Interviewer: The target is an acylphosphatase from Alphaproteobacteria: MTAHRTAHVLIHGRVQGVSFRAWTQHQAQLHGLKGWVRNRRDGTVEAVFSGPEDLVKVMLKACHEGPGGSRVEKVEILDQGDPDHDFSSRFEIRETA

The starting binder is a nanobody: EVQLLESGGGEVQPGGSLRLSCAASGFTVGDYYMSWYRQAPGKQREWVSVITDSGHIVYAESVKGRFTISRDNAKNTLYLQMSSLRAEDTAVYYCAKEEFSESNDIITARPYWGQGTLVTVKP

Here is the predicted structure of the unmutated complex.
């Protein structure tokens, strides 16, 4: 049995313009996770992953590797970065912020 | 000392099957997240599947429905049953013990790798 976890992260590196958001959505859906992903105007990718803790950890490891064409330098876990848990049934791509 | 020894690779025709094994020592496979990765000639390493310490299993989309990851804790061995093999499955397959470290605001991952076993699916 696995505890539930919501992780809020910033992904640093060459991560925009490389299909990172679409890759993230696909990976999160493969892992059965709820949440969302978006580009940030500072060049990072921001994401929230919510689901069983072990699968959230697997997803965070996947983000550290990223899709082909990316170069992930750091996956930063945001302090208490748990927005409200009103996630749709699908993992979403949100507007750039 | 952690050791991972992959075996079971070989040549196979399209549509065929192979079972890969990964014998582990120095740790108990059931206590860790265990994965299979593969690397085709001239390509970057690609994740294939993971089984977590809790028994949750995830597959890459390209292999879902064709590959099955499993473990046998009594033999301390991880398996990958591959079926319906295609030419694009040709690669060196690696077993990995996943290591995660979360330190304040940073996650890092440092898997321990085996040496790999070659799978060749003839055109």
């Amino acid at each position: 049995m696995t505890a539930h976890r919501t992780a809020h992260v910033l992904i640093h590196g060459r991560v925009q313009g490389v299909s990172f958001r679409a890759w993230t959505q696909h990976q999160a859906q493969l892992h059965g996770l709820k949440g969302w992903v978006r580009n940030r105007r500072d060049g990072t990718v921001e994401a929230v992953f919510s689901g069983p803790e072990d699968l959230v950890k697997v997803m965070l490891k996947a983000c550290h590797e990223g899709p082909g064409g990316s170069r992930v330098e750091k996956v930063e876990i945001l302090d208490q970065g748990d927005p409200d848990h009103d996630f749709s049934s699908r993992f979403e791509i949100r507007e750039t912020a | 000392e952690v050791q991972l020894l992959e075996s079971g690779g070989g040549e196979v025709q399209p549509g065929g099957s192979l079972r890969l094994s990964c014998a582990a020592s120095g740790f108990t496979v059931g206590d860790y997240y265990m994965s299979w990765y593969r690397q085709a000639p001239g390509k970057q390493r690609e994740w294939v599947s993971v089984i977590t310490d809790s028994g949750h299993i995830v597959y890459a989309e390209s292999v879902k429905g064709r590959f099955t990851i499993s473990r046998d804790n009594a033999k301390n061995t991880l398996y990958l049953q591959m079926s319906s093999l295609r030419a694009e499955d040709t690669a060196v397959y690696y077993c990995a013990k996943e290591e995660f470290s979360e330190s304040n605001d940073i996650i890092t991952a440092r898997p321990y790798w085996g040496q790999g076993t070659l799978v060749t699916v003839k055109p």

Where do they meet?

Designer: Numbering each chain sequentially, with no antibody scheme, the site centers on the target helix from D54 to E65. Target T2, L30 and H31 lie near the binder's CDR2 loop, while CDR3 reaches R5 and the strand from K74 to I77. All structures here are predicted, and each outcome comes from comparing computed interfaces, with nothing measured.

Interviewer: Binder V58, in CDR2, rests against target H31. What does V58S do?

Designer: It is predicted to bind far worse than the start. The binder can no longer be placed reliably, so its contacts are unknown, but serine is probably too small to replace valine's branched side chain.

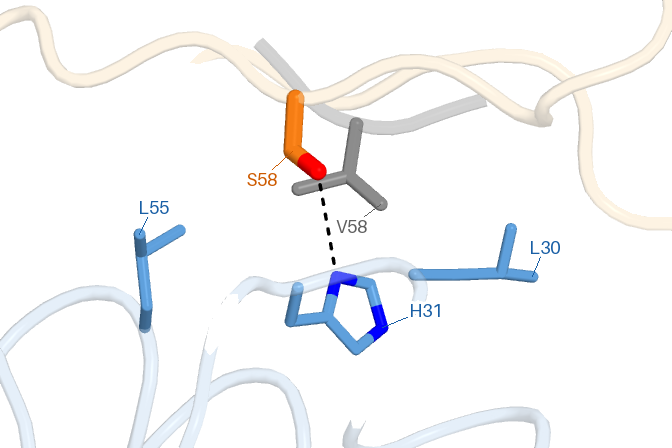
V58S near target L30, H31 and L55, with the old side chain gray, the new one orange and target residues blue. Here and below, any dashes link polar atoms that lie close in one sampled model; the text goes by what most predictions agree on, which may be fewer bonds.

Interviewer: Binder S54 only grazes target M1, T2 and D54. What about S54G?

Designer: That change is computed to be unfavorable, with no dependable binding geometry. Such light contacts explain little, though glycine may make CDR2 too flexible.

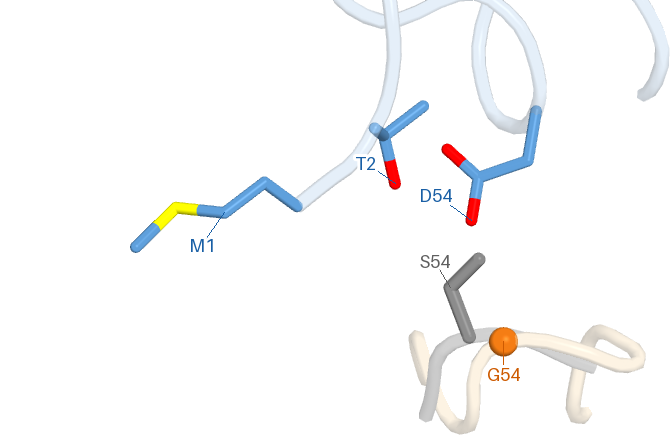
S54G beside target M1, T2 and D54.

Interviewer: In CDR3, I107 touches target L60 and I77, and its backbone hydrogen-bonds to that of V75. How does I107L fare?

Designer: The modelled interface deteriorates, and the binder's position becomes uncertain. Leucine matches isoleucine in size and greasiness, which suggests that this patch is sensitive to shape.

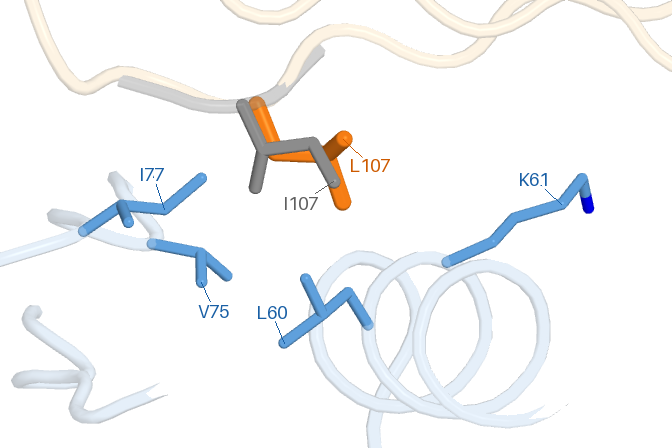
I107L among target L60, K61, V75 and I77.

Interviewer: Binder E98, also in CDR3, forms a salt bridge with target K61. And E98Y?

Designer: It is predicted to diminish binding greatly, and no credible complex emerges. The charge pairing is necessarily gone, but the bulky ring may also crowd the helix.

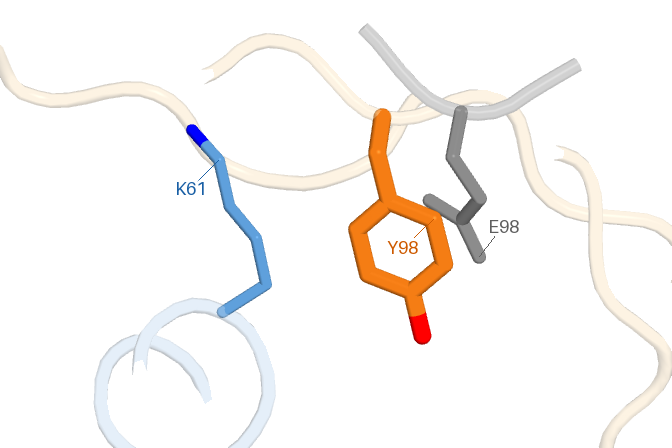
E98Y next to target K61.

Interviewer: In CDR2, H56 hydrogen-bonds to target D54 and lies against it and L55. What happens with H56L?

Designer: This candidate is predicted to bind worse than the start. Its placement is unclear, but leucine cannot donate a hydrogen bond, so it likely leaves the target's aspartate short of a polar partner.

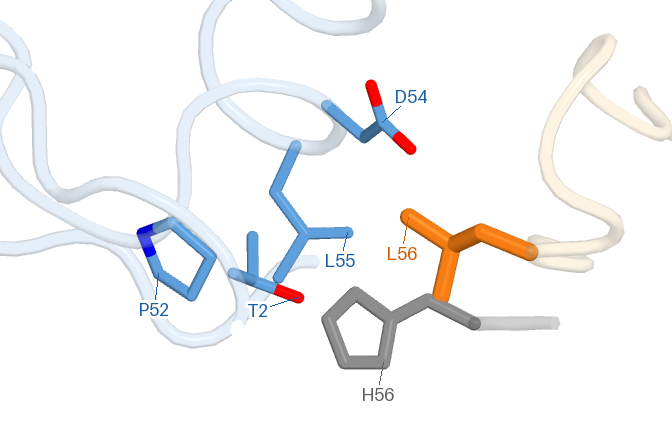
H56L with target T2, P52, D54 and L55.

Interviewer: D105 in CDR3 pairs backbone to backbone with target I77. What does D105G give?

Designer: The modelled interface improves, and this becomes the running best. The backbone hydrogen bond persists, and binder I106 gains contact with target E76. Glycine may let the loop settle against the strand, or help by removing a negative charge near acidic target residues.

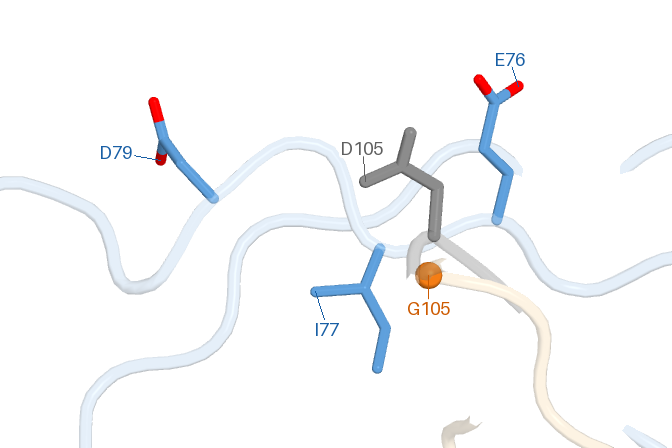
D105G alongside target E76, I77 and D79.

Interviewer: T52 in CDR2 hydrogen-bonds to target D54, and I106 in CDR3 lies on target K74 and E76. What about T52E with I106V?

Designer: The pair is computed to be strongly unfavorable against the running best, with no trustworthy arrangement. A glutamate beside target D54 plausibly repels it, but the shorter valine could contribute too.

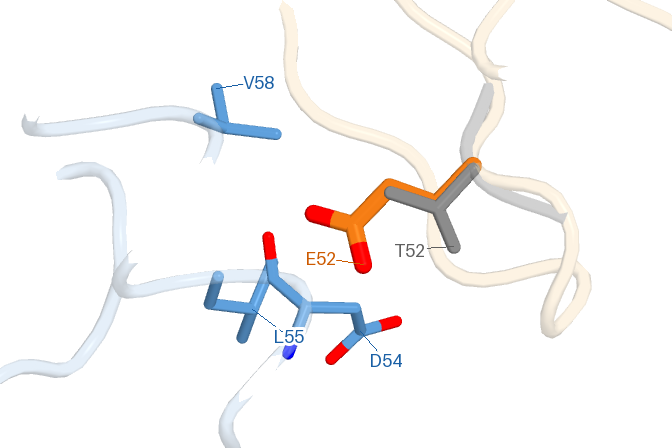
T52E overlaid on the earlier design's pose, near target D54, L55 and V58.

Interviewer: Binder I107 now contacts target L60, H64, V75 and I77. How does I107F compare?

Designer: It is predicted to bind far better, and joins D105G in the running best. Phenylalanine keeps those contacts and the backbone bond to V75, and also reaches target K61. Elsewhere, the binder's framework Y37 gains a hydrogen bond to target E65. The ring probably fills the hydrophobic space between helix and strand more completely.

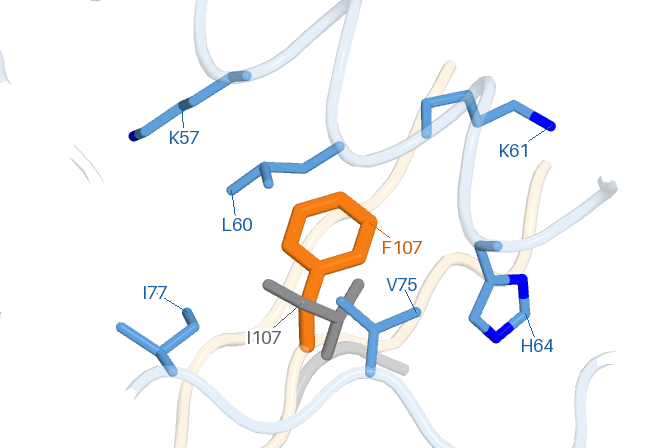
I107F amid target L60, K61, H64, V75 and I77.

Interviewer: With that ring against target L60, K61, H64, V75 and I77, what does F107R do?

Designer: The modelled interface deteriorates sharply, leaving no reliable picture of the complex. Arginine would presumably push a positive charge into a nonpolar patch bordered by lysines.

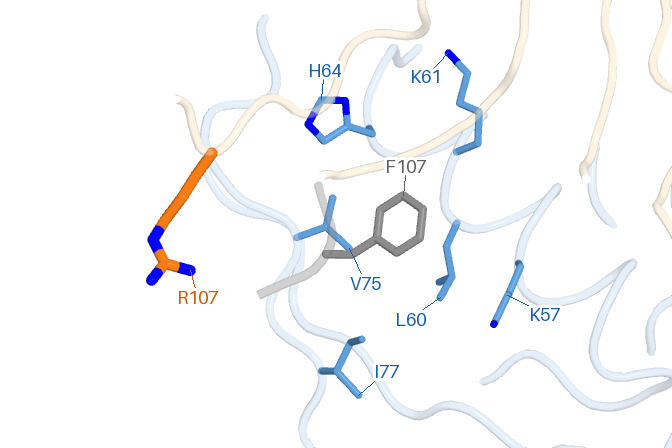
F107R superimposed on the earlier design's pose, with target K57, L60, K61, V75 and I77.

Interviewer: In the running best, binder E98 simply leans on target K61, and P111 in CDR3 has no consistent contact. What about E98N plus P111I?

Designer: Predicted binding is about the same, so neither is kept. Both new residues touch K61, while binder F107 loses contact with target H64. Position 98 may not need a charge, although the isoleucine could be masking a loss.

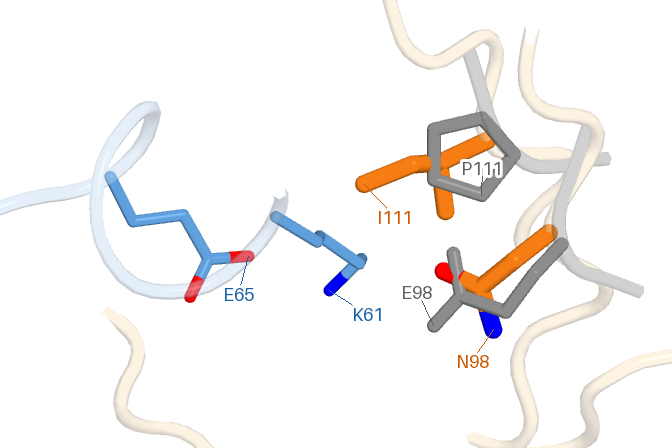
E98N and P111I near target K61 and E65.

Interviewer: Binder S54 brushes target T2 and D54, while H56 bonds to D54 and touches L55. How do S54H and H56K fare together?

Designer: They are computed to be roughly neutral, and the running best stands. Binder H54 contacts target M1 and T2, hydrogen-bonding to the M1 backbone. Binder K56 forms a salt bridge with target D54, bonds to T2 and touches P52 and L55. Lysine seems to supply the polar partner that leucine cannot, yet the added contacts bring no net gain.

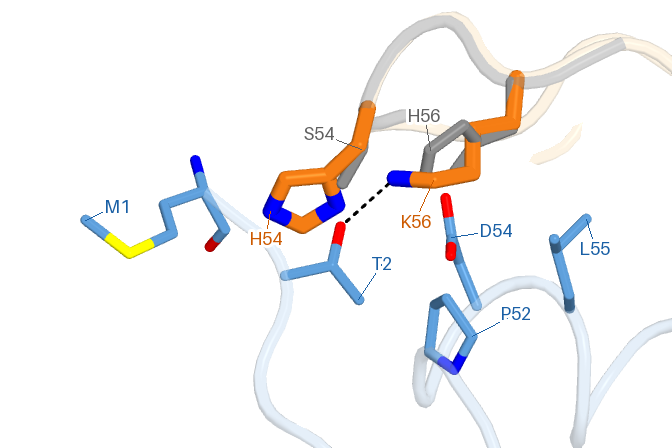
S54H and H56K with target M1, T2, P52, D54 and L55.

Interviewer: Y33 in CDR1 sits against target D54, K57 and V58. And Y33F?

Designer: The modelled interface is essentially unchanged, so tyrosine stays. Phenylalanine touches the same residues, suggesting that the ring matters more than the hydroxyl.

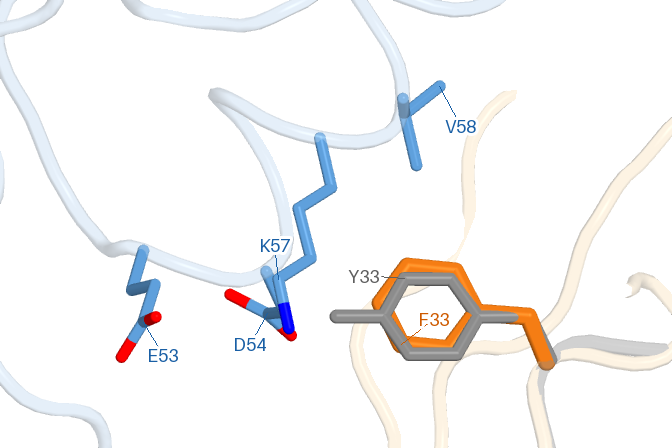
Y33F beside target E53, D54, K57 and V58.

Interviewer: In CDR3, A109 just skims target K61 and H64, and P111 still lacks a steady partner. What comes of A109P with P111T?

Designer: Together they are predicted to boost binding, and both enter the running best. P109 sits against K61 and H64, while T111 only grazes K61. Binder E98 loses its packing against K61, and F107 its contact with H64. Proline may add surface and stiffen the loop, but neither change can be credited alone.

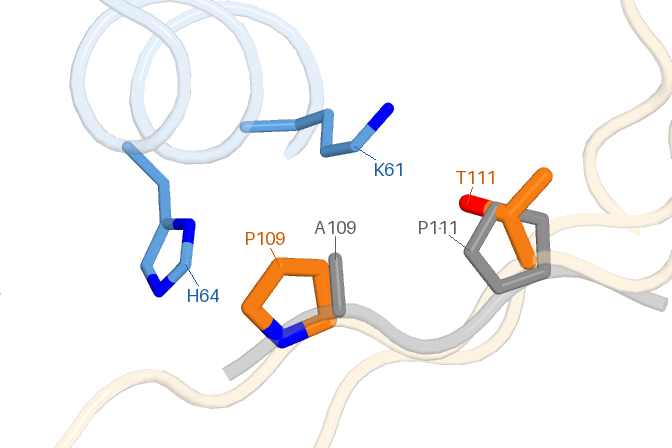
A109P and P111T by target K61 and H64.

Interviewer: Binder Y33 still covers target D54, K57 and V58, and I106 meets target K74 and E76. What about Y33R with I106E?

Designer: That candidate is predicted to bind far worse, with no well-defined placement. Each new charge would face a like charge as well as an opposite one, and either change might sacrifice useful nonpolar contact.

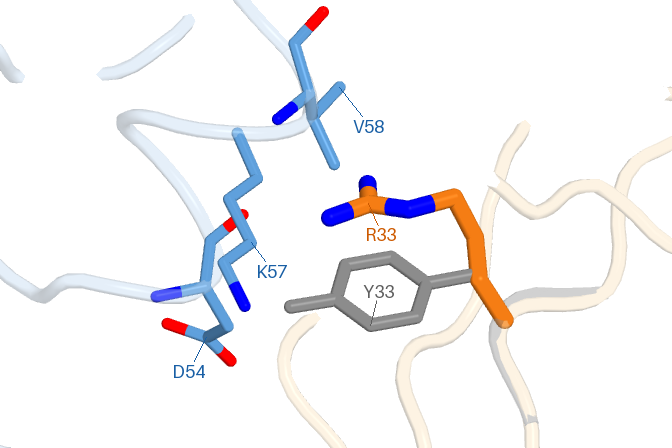
Y33R laid onto the earlier design's pose, with target D54, K57 and V58.

Interviewer: Binder V58 now touches target L30 and H31, and T111 lightly meets target K61. What do V58T and T111E do?

Designer: They leave predicted binding about level and are not carried forward. T58 hydrogen-bonds to H31 but loses L30, and the binder's framework W47 gains contact with H31. E111 forms a salt bridge with K61 but sits near target E65, so attraction and repulsion may cancel. Threonine, unlike serine, retains valine's branched shape, which may be why it seems tolerated.

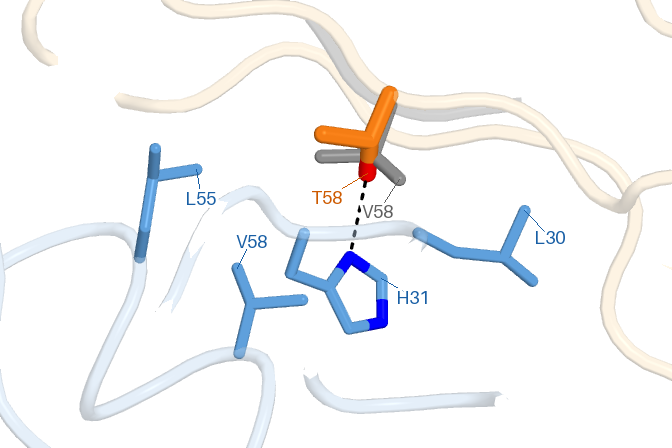
Binder V58T near target L30, H31, L55 and V58.

Interviewer: E102 in CDR3 makes a salt bridge with target R5 and touches I77, while binder F107 contacts target L60, K61, V75 and I77. What about E102Q with F107Y?

Designer: The combination is computed to be highly unfavorable. Q102 keeps I77 but trades the salt bridge for a hydrogen bond to target Q80. Y107 retains the ring's contacts and adds hydrogen bonds to the backbone of target K57 and K61. The lost charge pair, the cost of burying a hydroxyl, or both may outweigh those bonds.

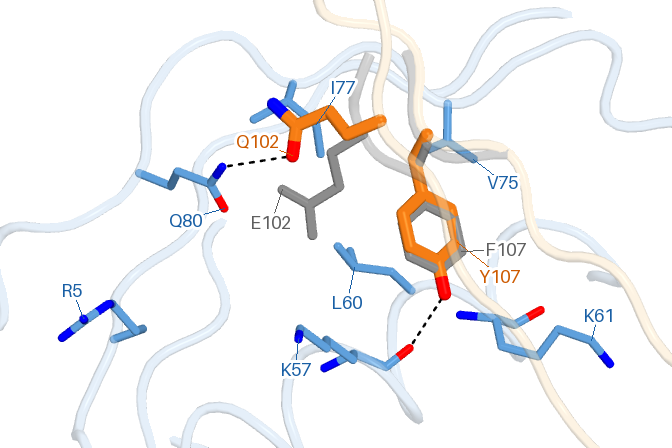
E102Q and F107Y with target R5, K57, L60, K61, I77 and Q80.

Interviewer: Which candidate comes out best overall?

Designer: The one carrying D105G, I107F, A109P and P111T, which has a confidently modelled interface and is predicted to bind far better than the start: EVQLLESGGGEVQPGGSLRLSCAASGFTVGDYYMSWYRQAPGKQREWVSVITDSGHIVYAESVKGRFTISRDNAKNTLYLQMSSLRAEDTAVYYCAKEEFSESNGIFTPRTYWGQGTLVTVKP

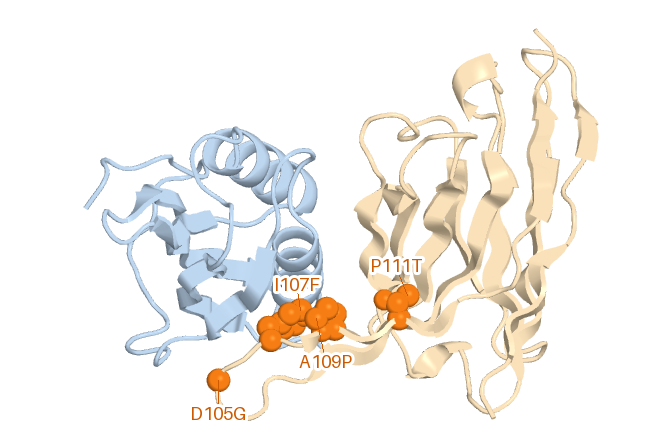
The final complex, with the target pale blue, the binder pale orange and side chains that differ from the start as orange spheres.

Interviewer: So what does this target want from a binder?

Designer: The predictions favor a CDR3 that pairs its backbone with target V75 and I77, with glycine at 105 and, above all, phenylalanine at 107 between strand and helix. They also favor P109 and T111 as a pair near target K61. In that design, binder E98 and E102 form salt bridges with target K61 and R5, and I106 lies along the strand.

Elsewhere on the binder, they favor an aromatic ring at 33, hydrogen-bond donors at 52 and 56 facing target D54, and a small branched side chain at 58 against target H31.

They argue against leucine or arginine at 107, tyrosine at 98, glycine at 54, leucine at 56 and serine at 58. The warnings against T52E with I106V, Y33R with I106E, and E102Q with F107Y apply to those pairs, since either member could be responsible.